Nanobody variants against a Bacteroidota dehydrogenase

Target sequence: MFLMFGLSNDNTQSEIEQINSVLYDYIEGTANGEPDRLKRAFHKDFNLYFVKEDSLQVWSGKQYVANVKQGQKSNRIGKVLSIDYEGDAAVAKIEILMPARKRIYTDYLMLLKLNGNWKIIHKSFTFKNYPE

Starting nanobody: QVQLQESGGGLVQAGGSLRLSCVASGRIPSDTAFVWFRQAPGKERKFVAAILDGRTAYAESVKGRFTISRDNAKNTVHLQMNSLKPEDTAVYYCHSYLGGENTSYWGKGTQVTVSS

The site on the dehydrogenase combines strand residues (I77, G78, K79, L81, E95, L97, K102, I104, K128), helix residues (including E28, P99 and A100) and loop residues (including N75, Y130 and P131). The starting nanobody meets it with all three CDRs and part of its framework. All structures here are computer models, and every outcome is a prediction drawn from them, not a measurement.

Numbering runs sequentially along each chain, without an antibody scheme. Target residues are labeled as such, and all others belong to the nanobody. Each variant is built on and compared with the reference, the best design so far.

1. E101L replaces a CDR3 glutamate that has no steady contact with the target. The variant ranks far worse. The leucine finds no partner either, and R55 in CDR2 stops packing against target E28. The contacts do little to explain so large a drop.

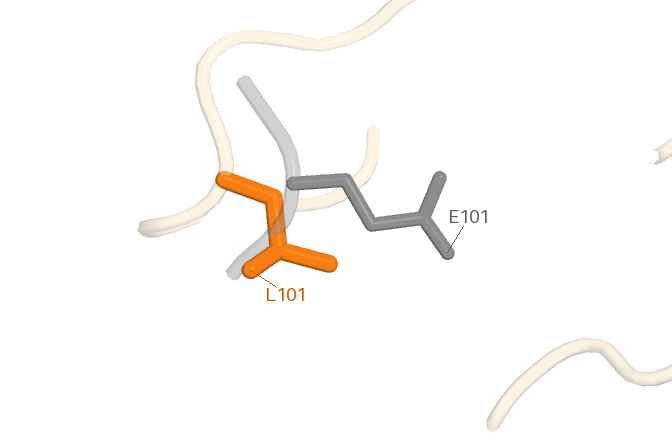
E101L, with no target residue near enough to draw; close-ups show old side chains in gray, new ones in orange and target residues in blue. Throughout, dashed lines are the polar contacts of just the one model drawn; only those that persist from model to model count as bonds in the text.

2. G99Y/N102E changes two CDR3 residues: G99 only grazes target E95, while N102 hydrogen-bonds to target K128. This pair ranks far below the reference. The model cannot place the nanobody with confidence, so there are no reliable contacts from which to assign a cause. The starting design remains the reference.

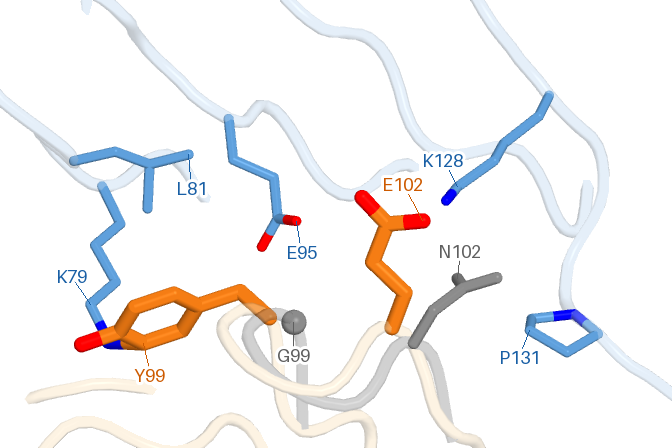
G99Y/N102E with target K79, L81, E95, K128 and P131.

3. P29S/G99Y combines the same tyrosine substitution, at the glycine beside target E95, with a change to a CDR1 proline that makes no steady contact. It ranks better, and both mutations are carried forward. S29 stays out of contact, but Y99 hydrogen-bonds to the backbone of target I77 and packs against target K79 and E95. Y97 and the G100 backbone also gain hydrogen bonds to target E95, while D31 loses its backbone bond to target K79. The ring plausibly fills space that glycine leaves empty, although variant 2 shows that its presence does not guarantee a gain, and S29 may contribute.

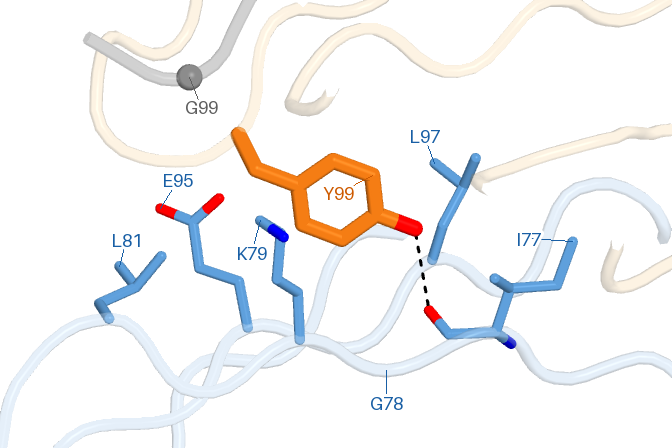
G99Y with target I77, G78, K79, L81, E95 and L97.

4. E101L/N102E alters the noncontacting E101 and its neighbor N102, which now both hydrogen-bonds to and packs against target K128. The variant ranks better and becomes the reference. L101 still has no steady contact. E102 forms a salt bridge with target K128, though it also lies near the like-charged target E95. Elsewhere, D53 gains a salt bridge to target K79 and H95 a hydrogen bond to target Y130. Moving the loop's negative charge to where it meets a lysine may explain the gain. Both mutations appeared in poorer variants earlier, so their value seems to depend on the surrounding sequence.

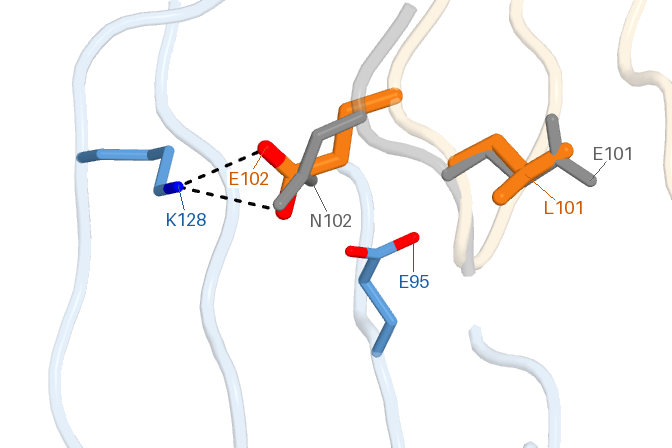
E101L/N102E with target E95 and K128.

5. R55G/Y97V shrinks two well-connected residues. R55 makes a salt bridge with target E28 and a hydrogen bond to the target G78 backbone. Y97, in CDR3, hydrogen-bonds to target E95 and packs against target E95, L97, I104 and P131. The result ranks far worse. G55 merely brushes target I77, V97 packs only on target Y130, and the framework loses its polar links to target K102. Both replacements appear too short to reach the old partners, and either could drive the drop.

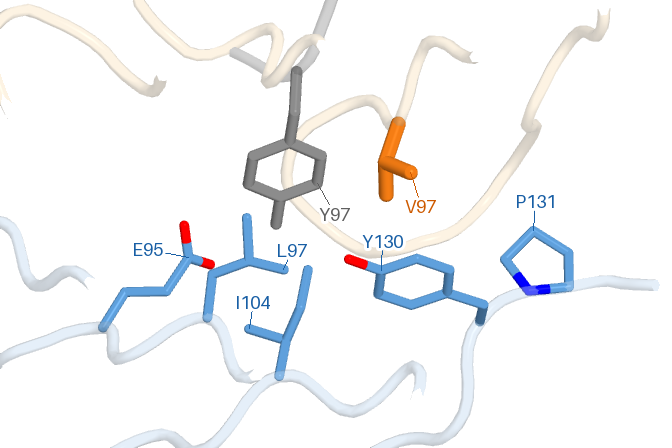
Y97V with target E95, L97, I104, Y130 and P131.

6. L52P/H95F changes a CDR2 leucine lying against target I77 and K79, and a CDR3 histidine that packs with and hydrogen-bonds to target Y130. Against the reference it ranks much worse, and no dependable binding orientation emerges. Proline could distort CDR2, and phenylalanine cannot make the histidine's hydrogen bond, but there are no trustworthy contacts to test either idea.

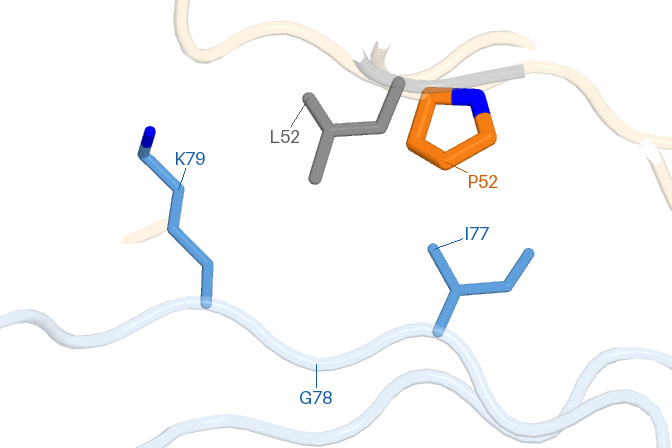
L52P with target I77, G78 and K79.

7. Y99G/E102D removes the ring that bonds to the target I77 backbone and covers target K79, E95 and L97, and shortens the acid paired with target K128. This variant also ranks far worse, with its placement uncertain. Loss of the tyrosine's packing is a plausible cause, while the effect of aspartate's shorter reach cannot be separated from it.

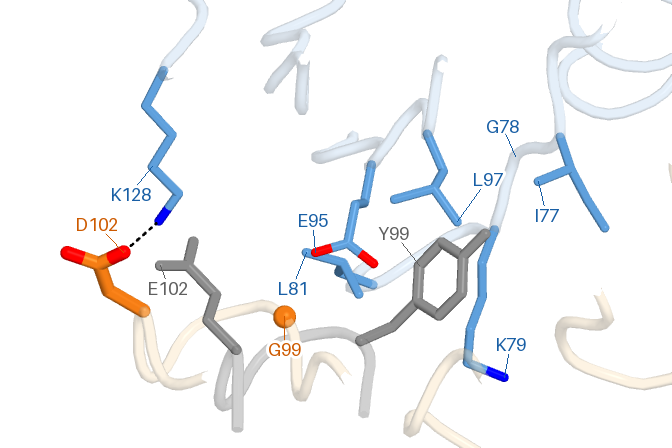
Y99G/E102D with target I77, G78, K79, L81, E95, L97 and K128.

8. A50I enlarges a CDR2 alanine that is only just in reach of target I77. It ranks better and joins the reference. I50 packs against target I77 and L97, and R55 now packs on target I77 too. As the only mutation, it earns the credit. The likely reason is that a branched hydrocarbon side chain fills a gap next to two nonpolar target residues.

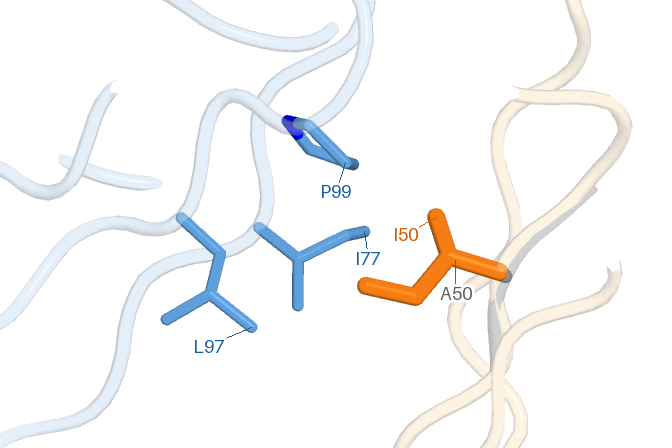
A50I with target I77, L97 and P99.

9. D31N/Y97V neutralizes a CDR1 aspartate that forms a salt bridge with target K79, and trims the tyrosine spanning target E95, L97, I104 and P131. The pair ranks far worse. N31 still packs on target K79 and hydrogen-bonds to it, but the charge pairing is gone. V97 retains only target L97, and framework E44 loses its salt bridge with target K102. The lost aromatic contacts probably matter, and the lost charge may add to the cost.

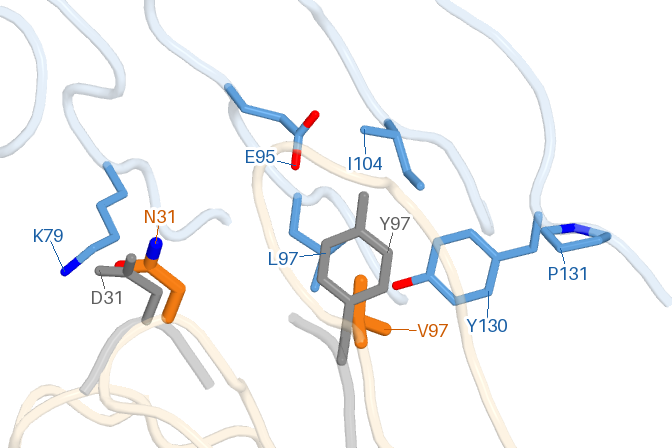
D31N/Y97V with target K79, E95, L97, I104, Y130 and P131.

10. Y58D/Y97W changes a CDR2 tyrosine that scarcely meets target N75, along with Y97 and its hydrogen bond to target E95. The variant ranks about level with the reference, which is kept. D58 remains just as peripheral. W97 preserves the hydrogen bond and the packing on target L97, I104 and P131, although I50 loses target L97 and framework F37 loses target P99. Tryptophan seems able to stand in for tyrosine because it too offers a broad ring and a hydrogen-bond donor.

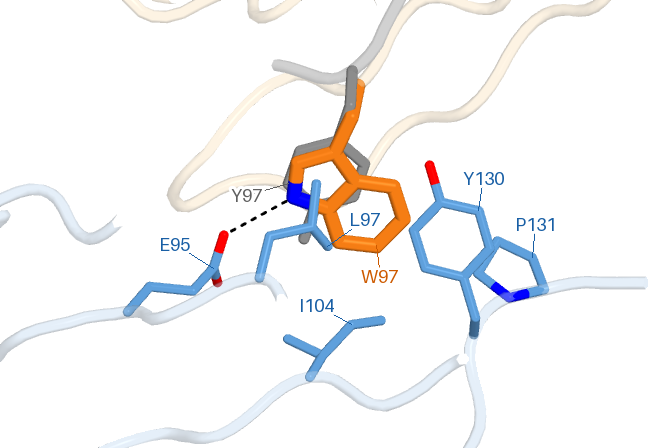
Y97W with target E95, L97, I104, Y130 and P131.

11. R55H/Y99V replaces the arginine linked to target E28, I77 and G78, and the tyrosine that bonds to the target I77 backbone and packs on target G78, K79, E95 and L97. It ranks far below the reference. H55 keeps only the packing on target I77, and V99 only that on target K79 and E95. A salt bridge and both hydrogen bonds to the target backbone disappear together, suggesting that nonpolar contact alone is a poor substitute here.

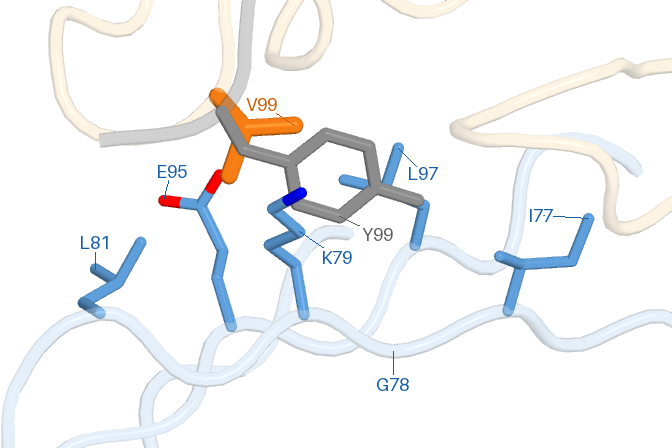
Y99V with target I77, G78, K79, L81, E95 and L97.

12. Y97N/Y99R exchanges both CDR3 tyrosines, which flank target E95 and L97, for nonaromatic polar residues. The design ranks much worse. N97 hardly reaches target I104, and R99 packs on target L81 without forming a salt bridge to target E95. The polar links from D53 to target K79, H95 to target Y130 and G100 to target E95 also vanish. These wider losses suggest that the rings help seat the whole interface.

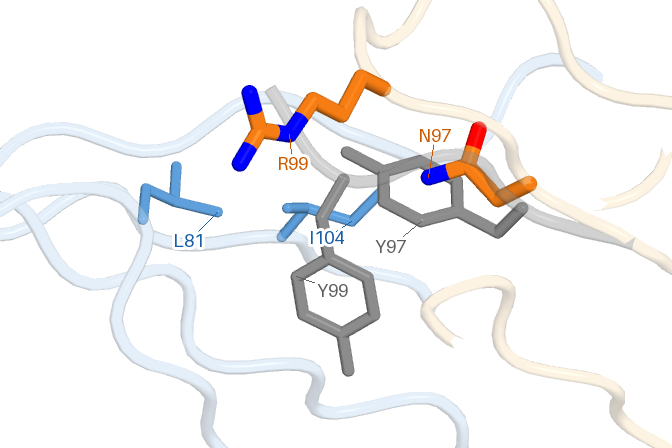
Y97N/Y99R with target L81 and I104, the old binder overlaid on the new pose.

13. V35F/D53Q changes a CDR1 valine in marginal contact with target Y130 and the CDR2 aspartate paired with target K79. Together they rank far worse. F35 packs against target L97, P99 and Y130, but F37 loses target P99, I50 loses target L97 and Y97 loses target P131. Q53 barely reaches target K79. The new ring may simply crowd out its neighbors, though the missing salt bridge could equally be responsible.

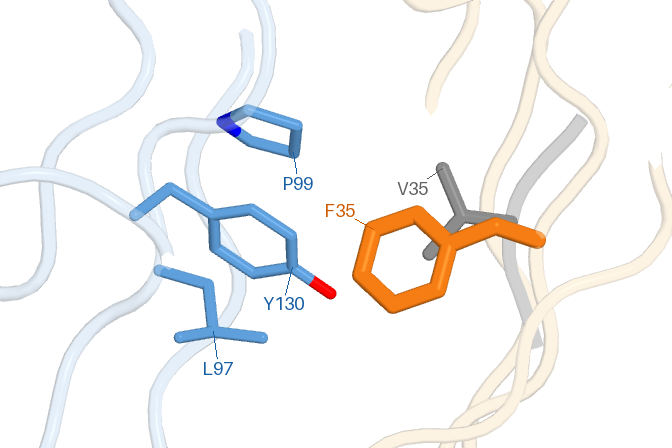
V35F with target L97, P99 and Y130.

14. Y99G/E102K strips the tyrosine from the target surface formed by I77, G78, K79, E95 and L97, and reverses the charge facing target K128. It ranks far worse than the reference. G99 only skims target E95. K102 makes a salt bridge with target E95 and packs on target K128, so one ion pair is traded for another. That trade apparently cannot offset the missing ring, and may carry a cost of its own.

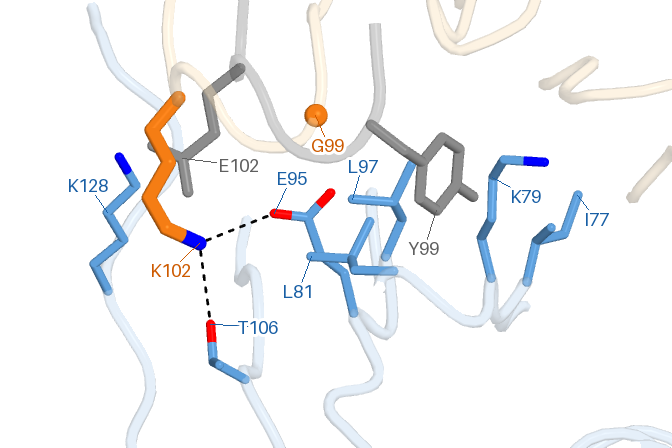
Y99G/E102K with target I77, K79, L81, E95, L97, T106 and K128.

15. Y99A changes only the tyrosine that bonds to the target I77 backbone and lies across target G78, K79, E95 and L97. The variant ranks worse. A99 packs on target K79 alone, and the other notable change is new packing between I50 and target P99. This isolates a contribution from the tyrosine side chain, probably through both its surface and its hydroxyl. The drop is smaller than in the double mutants that remove Y99, so their second mutations or different replacements likely add to the damage.

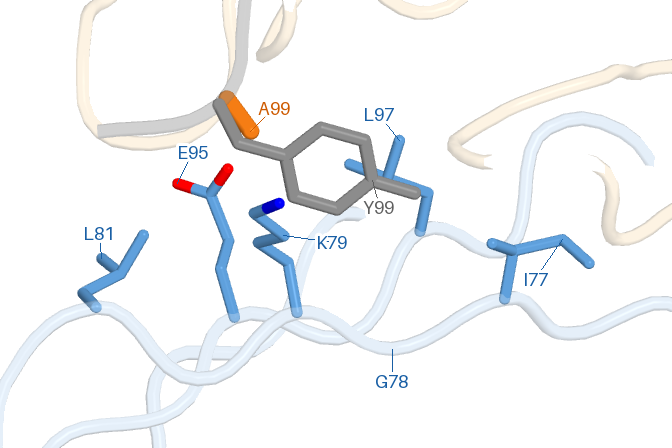
Y99A with target I77, G78, K79, L81, E95 and L97.

16. Y97V/Y99G reduces the two rings that together reach from target I77 across target E95 and L97 to target P131. The pair ranks far worse. V97 packs only on target I104, and G99 makes glancing contact with target K79 and E95. Both D31 and D53 lose their salt bridges to target K79, although D31 gains a backbone hydrogen bond to it. As in variant 12, the tyrosines appear to support contacts beyond their own.

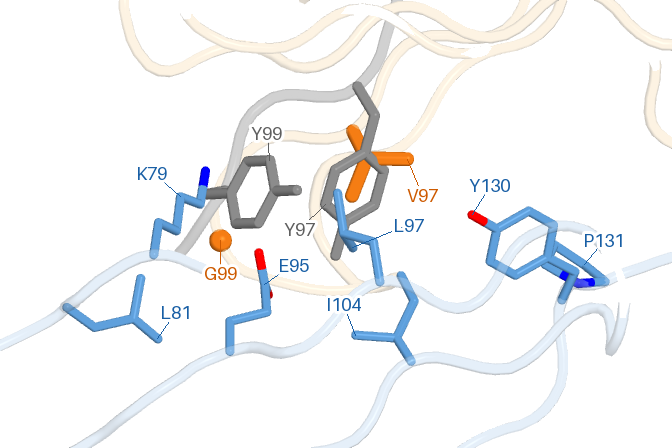
Y97V/Y99G with target K79, L81, E95, L97, I104, Y130 and P131.

The best design overall is variant 8, carrying P29S/A50I/G99Y/E101L/N102E. It ranks far better than the starting nanobody, and its interface is predicted with confidence.

Final nanobody: QVQLQESGGGLVQAGGSLRLSCVASGRISSDTAFVWFRQAPGKERKFVAIILDGRTAYAESVKGRFTISRDNAKNTVHLQMNSLKPEDTAVYYCHSYLYGLETSYWGKGTQVTVSS

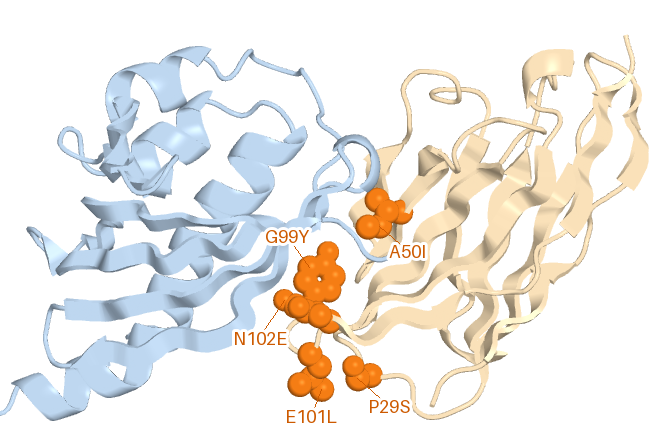
The final complex, with the target in pale blue, the nanobody in pale orange and side chains that differ from the start as orange spheres.

Against this target, the predictions favor two hydrogen-bonding aromatic residues in CDR3. Tyrosine at 99 reaches the target I77 backbone and covers target G78, K79, E95 and L97. Tyrosine at 97, or apparently tryptophan, bonds to target E95 and packs on target L97, I104 and P131. Beside them, isoleucine is preferred to alanine at 50, where it meets target I77 and L97. The evidence is most direct for 50 and 99, each tested by a single mutation.

Around this core, the favored design matches the target's charges: D31 and D53 face target K79, E102 faces target K128, E44 faces target K102, and R55 faces target E28. L52 packs on target I77 and K79, H95 bonds to target Y130, and framework F37 and F47 cover target P99. Support for these is less direct, since they were changed only in pairs or not at all. S29 and L101 are retained without a clear contact role.

The predictions argue against small or nonaromatic residues at 97 and 99, and against giving up the peripheral salt bridges. Proline at 52, phenylalanine at 95 and a bulky ring at 35 also call for caution, though each was tried only alongside another mutation.